# Mutations in a minibinder against a Bacilli helix-turn-helix domain-containing protein

Target, a helix-turn-helix domain-containing protein from Bacilli: MYLTVKETAEYLSLPESYIETLIREKRVRTLFDGEQYLLYKEQFNTHFEQLEKMKKRMEEEANEPLPEDPDVKDED

Starting binder: DSGYSEREIAMMLKTLLRAALKQADKIPSKLIASMMLSRVYGAYRQSRAAKSKSEKLRWLATGMAALMEFIAESKRLQQ

Predicted starting complex, target first:
């Protein structure tokens, strides 16, 4: 399914100007139909999945034990 | 030399992760959260993998800068 810039902005809850910036900076995939840019809706699903996996990894790593106090090395 | 221990660097990296996670929960757009969080997490992983304290600190600084950009962008999106 392809969305216009306006529809994409509504879908992502972002300003249209932000979507235009993403297109200009080539940070999203587009198709030009001869009149306007269209964005494939499903490309954003990968970002949503990656977000949740990344958050879980970050939470796990934030909870890892700290390394040992290096007081032995500091005294050398 | 750097003046930071491995424990201190690890603590700063954990602080970076917690701050980024908190910021990601504030932004309504999952796309923006994903894109910005991946930049912070990427720098974190590079810092953790680096073999010298100097390089670890450089990547930590990069991650902190990415977090500051994330915070600034979140504020602009609320205008």
């Amino acid at each position: 399914m392809y969305l216009t810039v306006k529809e994409t902005a509504e879908y992502l809850s972002l300003p249209e100007s932000y979507i235009e910036t993403l297109i200009r900076e080539k940070r999203v995939r587009t198709l030009f139909d001869g009149e306007q840019y269209l964005l494939y809706k499903e490309q954003f699903n990968t970002h949503f999945e990656q977000l949740e996996k990344m958050k879980k990894r970050m939470e796990e790593e934030a909870n890892e034990p700290l390394p040992e106090d290096p007081d032995v090395k500091d005294e050398d | 030399d750097s003046g930071y221990s491995e424990r201190e660097i690890a603590m700063m990296l954990k602080t970076l992760l917690r701050a980024a996670l908190k910021q990601a929960d504030k932004i309504p757009s999952k796309l923006i959260a994903s894109m910005m969080l991946s930049r912070v997490y990427g720098a974190y992983r590079q810092s953790r993998a680096a073999k010298s304290k100097s390089e670890k600190l450089r990547w930590l600084a990069t991650g902190m800068a990415a977090l500051m950009e994330f915070i600034a962008e979140s504020k602009r999106l609320q205008q």

All structures and binding outcomes described here are computed predictions rather than measurements.

## Step 1: Leu31→Phe

Leu31→Phe, in the binder's second helix, leaves predicted affinity essentially unchanged. Leucine rests against the target's Leu12, Phe44 and His47, and phenylalanine also reaches Leu22. This largely hydrophobic patch seems to accommodate a ring without rewarding it. The starting binder remains the best design so far.

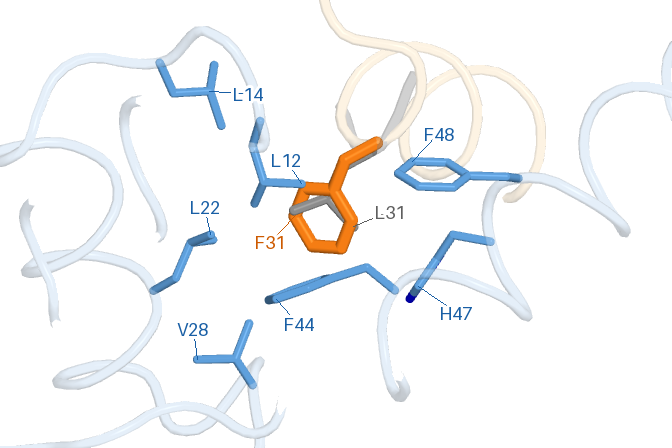
Leu31→Phe near target Leu12, Leu22, Phe44 and His47, with the old side chain gray, the new one orange and target residues blue. Only one of the repeated predictions is pictured each time, with dashes for its possible hydrogen bonds; the discussion ignores those that don't recur across predictions.

## Step 2: Arg7→Glu/Ala10→Val

Arg7→Glu/Ala10→Val, in the first helix, is predicted to be tolerated. Arginine touches target Leu66 and hydrogen-bonds to the Pro67 backbone, whereas glutamate only grazes Leu66. Valine contacts Leu66 instead of alanine's partner, Pro67. Binder Arg48 also loses its salt bridges to target Glu61 and Glu64. With no net gain, the pair is not kept.

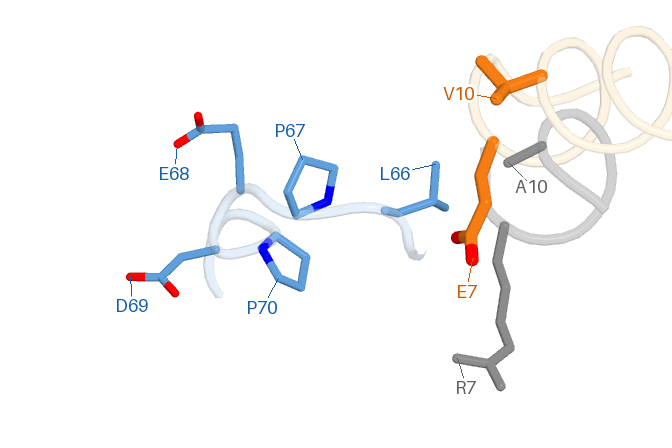
Arg7→Glu/Ala10→Val beside target Leu66 through Pro70.

## Step 3: Leu21→Ile/Tyr41→Phe

Leu21→Ile/Tyr41→Phe has little effect on predicted binding and is set aside. Isoleucine, in the first helix, retains target Met58 and Glu59 but loses Lys55. Phenylalanine, in the second, keeps tyrosine's contacts with target Met54, Met58 and Glu61 and adds Arg57, but cannot hydrogen-bond to Glu61. The ring may matter more than its hydroxyl.

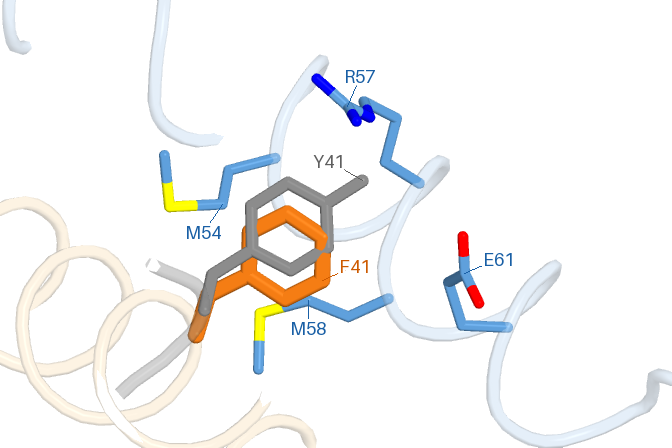
Tyr41→Phe with target Met54, Arg57, Met58 and Glu61.

## Step 4: Leu31→Lys/Tyr41→His

Leu31→Lys/Tyr41→His is predicted to be damaging and is rejected. The complex cannot be modelled reliably, so the new contacts are unknown. Lysine brings a charge to the position facing target Leu12 and Phe44, and histidine offers Met54 and Met58 a smaller, more polar ring. Either could weaken hydrophobic packing.

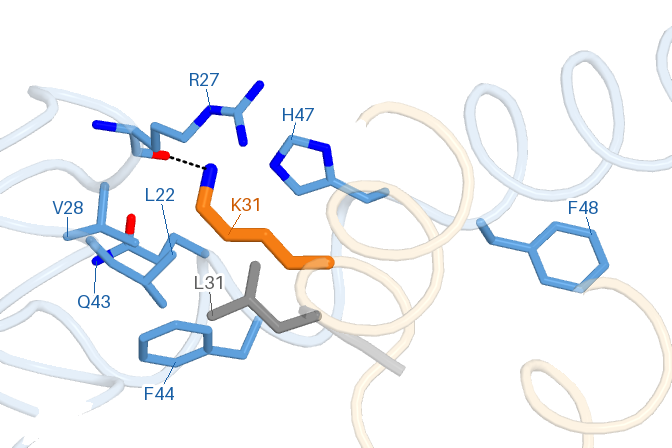
Leu31→Lys near target Leu22, Phe44, His47 and Phe48.

## Step 5: Leu77→Asp

Predicted affinity is lower with Leu77→Asp, which is discarded. Leucine, in the third helix, covers target Leu14, Pro15 and Tyr18, while aspartate makes no lasting contact. The hydrogen bond from binder Glu73 to target Tyr18 also disappears. A short, charged side chain is probably a poor partner for this nonpolar surface.

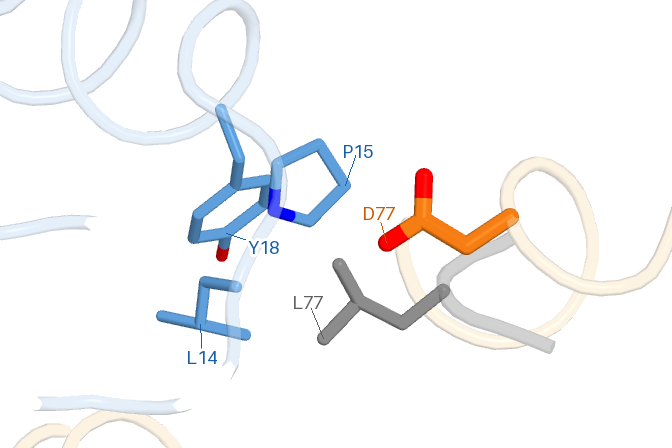
Leu77→Asp opposite target Leu14, Pro15 and Tyr18.

## Step 6: Ser5→Ala/Asp25→Glu

Ser5→Ala/Asp25→Glu is computed to be neutral and is not retained. Position 5, in a loop, does not consistently touch the target with either residue. Asp25, in the first helix, forms a salt bridge with target Lys55 that glutamate fails to maintain, suggesting that this ion pair contributes little.

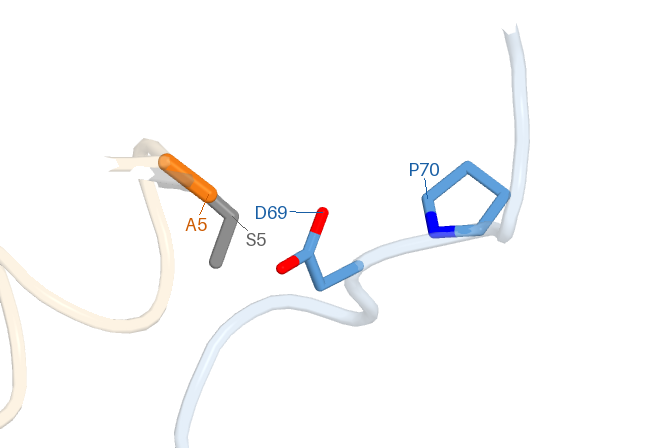
Ser5→Ala with target Asp69 and Pro70.

## Step 7: Ser38→Ala

Ser38→Ala makes no clear difference to predicted affinity. Both small side chains lie against target Met54 from the second helix, so the serine hydroxyl appears dispensable. The starting binder is still the best design so far.

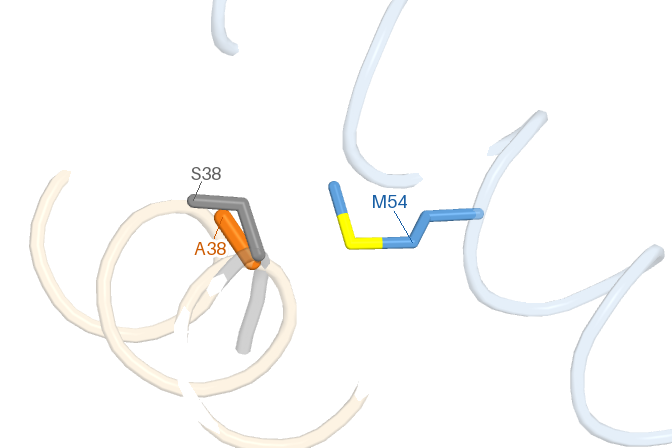
Ser38→Ala beside target Met54.

## Step 8: Leu17→Pro/Leu21→Asn

Leu17→Pro/Leu21→Asn is predicted to diminish binding and is dropped. The two leucines flank target Met58, with Leu17 also meeting Glu61 and Ala62, and Leu21 meeting Lys55 and Glu59. No dependable binding geometry emerges for the mutant. Proline may disrupt the first helix and asparagine removes nonpolar surface, but their effects cannot be separated.

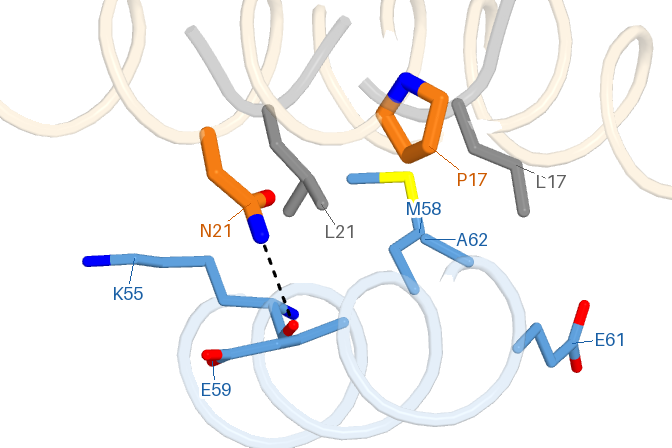
Leu17→Pro/Leu21→Asn with target Lys55, Met58, Glu59, Glu61 and Ala62.

## Step 9: Leu31→Phe/Ser34→Tyr

Leu31→Phe/Ser34→Tyr is predicted to be tolerated, without a gain that would carry it forward. Phenylalanine again reaches target Leu22. In the same helix, tyrosine gives up serine's hydrogen bond to the target's His47 backbone but spreads across His47, Gln50, Leu51 and Met54. Covering more surface is apparently not enough here.

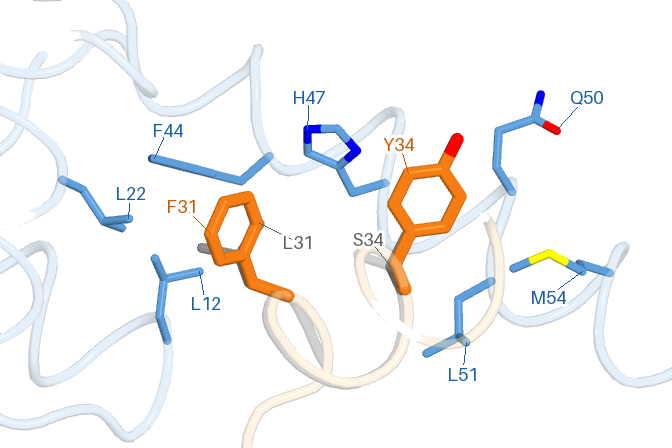
Leu31→Phe/Ser34→Tyr near target Leu22, His47, Gln50, Leu51 and Met54.

## Step 10: Leu77→Ile

With Leu77→Ile, predicted affinity holds steady, and leucine stays. Isoleucine keeps target Tyr18 but loses Leu14 and Pro15. Given the aspartate result, hydrophobic contact with Tyr18 may matter more than the exact shape of the side chain.

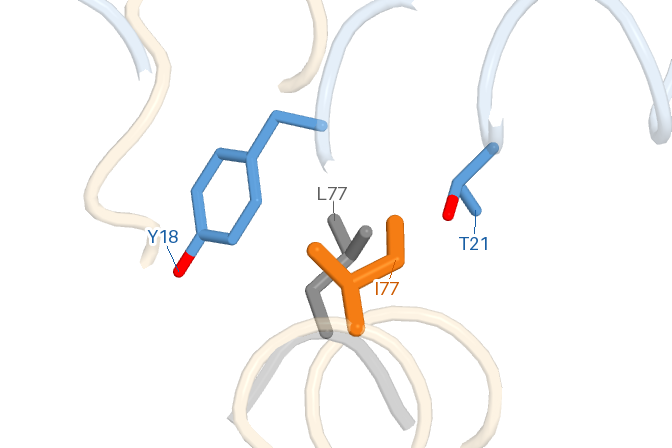
Leu77→Ile near target Tyr18 and Thr21, with the earlier binder superimposed on the new pose.

## Step 11: Lys30→Arg/Ile32→Phe

Lys30→Arg/Ile32→Phe is predicted to boost binding greatly and becomes the best design so far. Both second-helix positions keep their target partners: Phe48 and Leu51 for position 30, Leu14 and Tyr18 for position 32. Binder Ser29 gains a hydrogen bond to the target's Leu12 backbone and a contact with Ser13, while binder Glu73 loses its bond to Tyr18. The flat guanidinium and phenyl groups may fit these aromatic surfaces better, though neither mutation is tested alone.

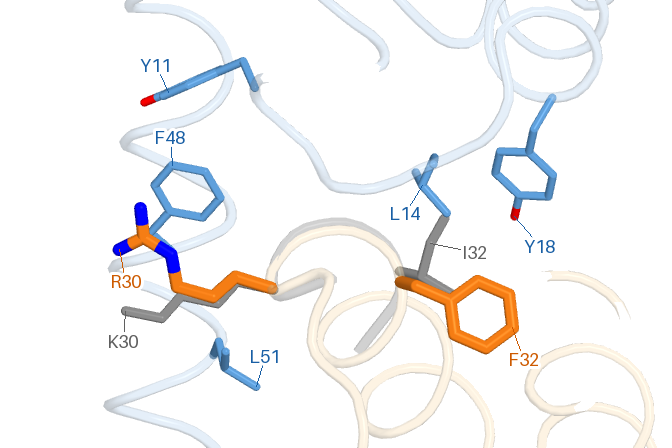
Lys30→Arg/Ile32→Phe with target Leu14, Tyr18, Phe48 and Leu51.

## Step 12: Tyr41→Leu/Leu77→Ala

Predicted affinity is much lower with Tyr41→Leu/Leu77→Ala, so the step 11 design stands. Leu41 touches target Met54 and Met58 but loses tyrosine's contacts with Arg57 and Glu61, including the hydrogen bond. Ala77 leaves target Tyr18 and only brushes Pro15. Smaller side chains at two separate patches plausibly loosen the interface, in unknown proportions.

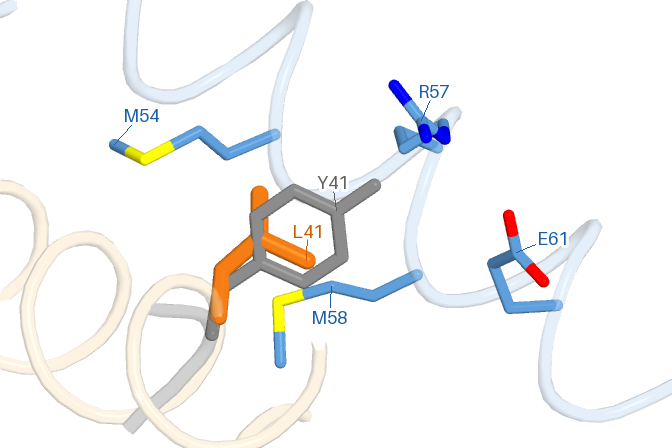
Tyr41→Leu with target Met54, Arg57, Met58 and Glu61.

## Step 13: Arg7→Met

Arg7→Met is computed to be neutral and is not adopted. Methionine lies against target Leu66 just as arginine does. Together with step 2, this suggests that the positive charge at position 7 is not essential.

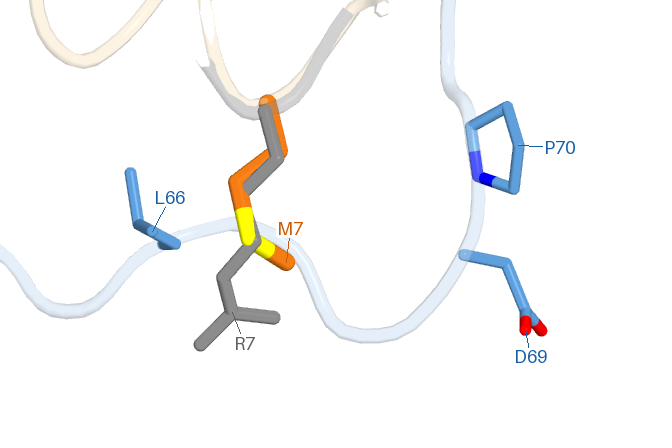
Arg7→Met near target Leu66, Asp69 and Pro70.

## Step 14: Asp25→Lys

Asp25→Lys is predicted to be advantageous and joins Arg30 and Phe32 in the best design so far. The salt bridge to target Lys55 is lost, and the new lysine finds no stable partner, so the contacts do not explain the gain. The target is acidic overall, and longer-range attraction is one possibility.

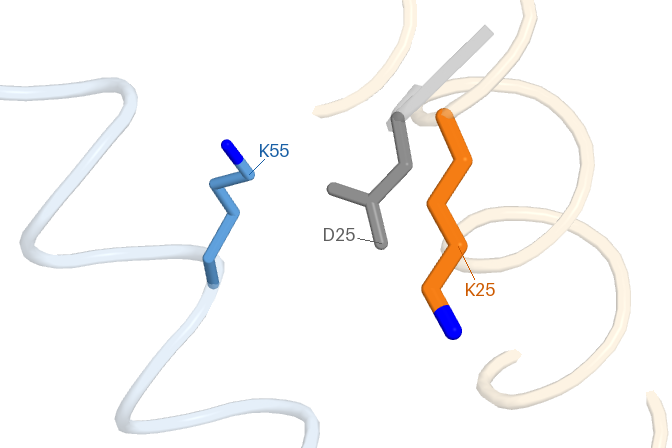
Asp25→Lys with target Lys55.

## Step 15: Ala20→Lys

Ala20→Lys is computed to be strongly unfavorable and is rejected. Alanine, in the first helix, lies at the very edge of contact with target Met58. Lysine makes no persistent contact, and the binder shifts: its Ala10 leaves target Pro67, and its Lys14 loses the hydrogen bond to the Ala62 backbone. A long, charged side chain may not fit here without rearrangement.

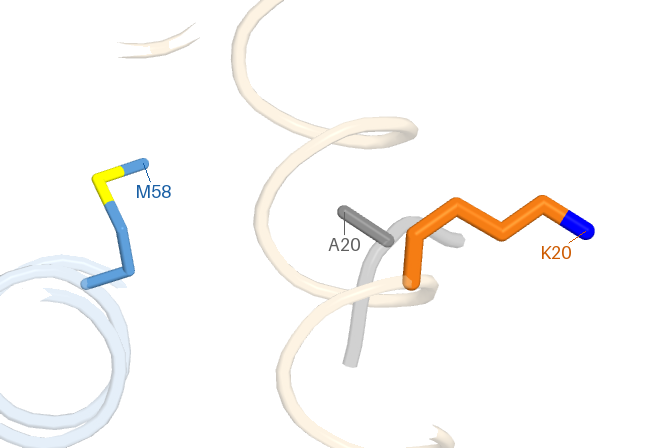
Ala20→Lys near target Met58.

## Step 16: Arg30→Lys/Leu31→Phe

Arg30→Lys/Leu31→Phe is predicted to diminish binding and is not kept. Lysine still meets target Phe48 and Leu51, and phenylalanine adds Leu22, while binder Ala33 loses target Leu51. Because Phe31 alone is neutral in the starting binder, the loss of arginine is the likelier cause, although Phe31 could behave differently next to Phe32.

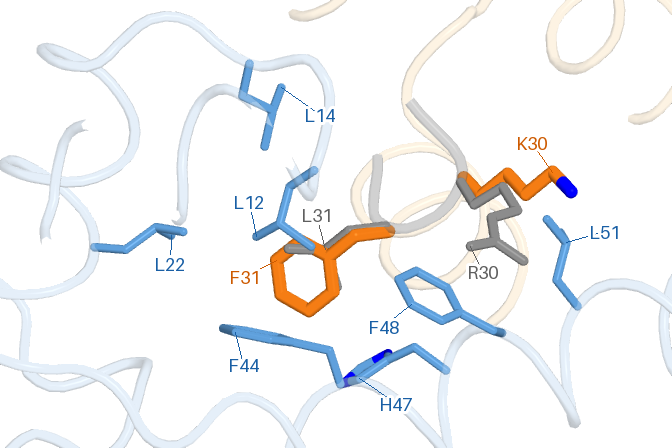
Arg30→Lys/Leu31→Phe with target Leu12, Leu22, Phe44, Phe48 and Leu51.

## Step 17: Ser34→Glu/Ser38→Glu

Predicted affinity is higher with Ser34→Glu/Ser38→Glu, and both mutations enter the best design so far. Glu34 hydrogen-bonds to target His47 itself, where serine binds the backbone, and extends along Gln50, Leu51 and Met54. Glu38 keeps the Met54 contact. Tyr34 covers the same residues without benefit in step 9, so the new hydrogen bond may matter, but Glu38 could equally contribute.

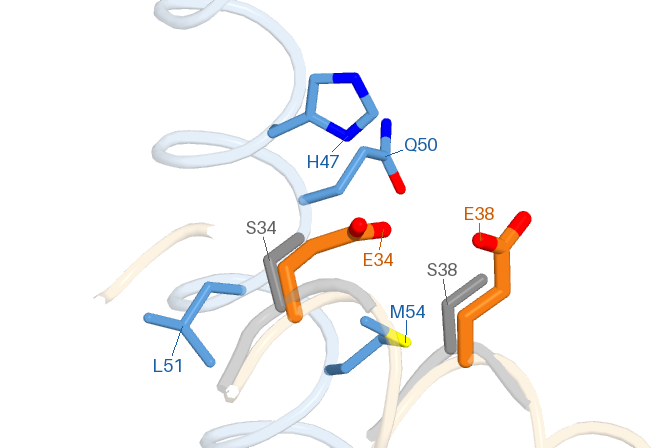
Ser34→Glu/Ser38→Glu with target His47, Gln50, Leu51 and Met54.

## Step 18: Ser29→Phe/Leu31→Phe

Ser29→Phe/Leu31→Phe is predicted to be severely damaging and is discarded. In the loop before the second helix, Phe29 still touches target Ser13 and Leu14, but the hydrogen bond to the Leu12 backbone is gone. Phe31 additionally reaches target Leu22 and Val28, while binder Arg30 and Ala33 lose Leu51. Earlier tolerance of Phe31 points toward position 29, though the rings may crowd the interface jointly.

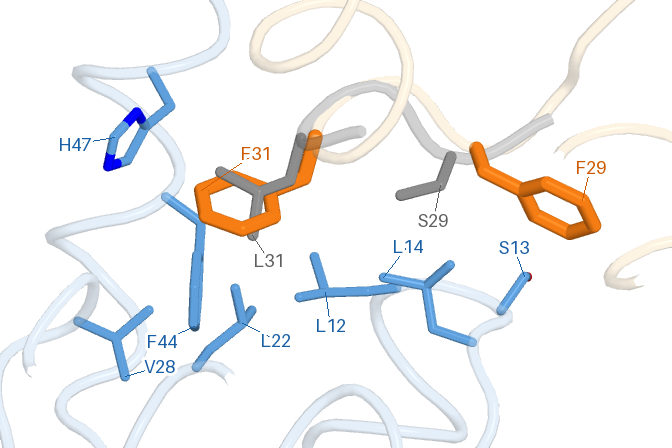
Ser29→Phe/Leu31→Phe near target Leu12, Ser13, Leu14, Leu22 and Val28.

## The resulting design

The best design overall is that of step 17, carrying Asp25→Lys/Lys30→Arg/Ile32→Phe/Ser34→Glu/Ser38→Glu. Its predicted affinity is much higher than the starting binder's, and its interface is modelled with confidence.

Final binder: DSGYSEREIAMMLKTLLRAALKQAKKIPSRLFAEMMLERVYGAYRQSRAAKSKSEKLRWLATGMAALMEFIAESKRLQQ

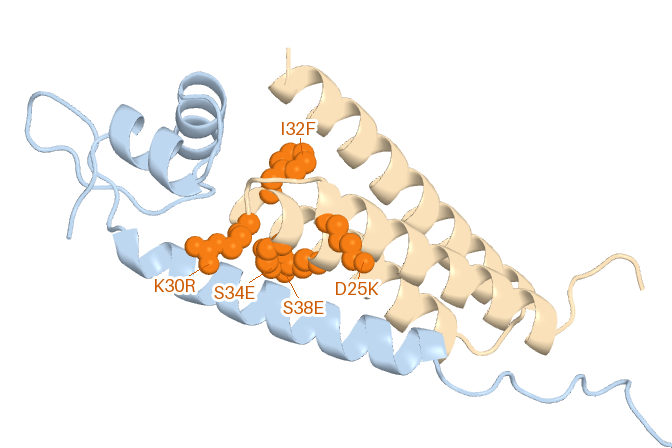
The final complex, with the target pale blue, the binder pale orange and side chains that differ from the start as orange spheres.

## What this target wants from a binder

The predictions favor a largely hydrophobic interface centered on the binder's second helix. Arg30 lies against target Phe48 and Leu51, leucine at 31 against Leu12 and Phe44, and Phe32 against Leu14 and Tyr18. Position 41 appears to need a hydrophobic aromatic ring beside target Met58 and Glu61. The other helices supply aliphatic side chains: Leu17 and Leu21 around target Met58, and leucine or isoleucine at 77 against Tyr18.

Among polar residues, the predictions favor serine at 29 for the target's Leu12 backbone, the glutamate pair at 34 and 38 near His47 and Met54, and lysine over an acid at 25. Binder Lys14, Tyr44 and Arg48 add polar contacts around target Glu61 to Glu64 but are never varied. Position 7 is permissive.

The predictions argue against lysine at 20 and aspartate at 77. On evidence from paired mutations only, they also disfavor proline at 17 with asparagine at 21, lysine at 31 with histidine at 41, shrinking 41 and 77 together, and phenylalanine at 31 combined with either phenylalanine at 29 or a return to lysine at 30.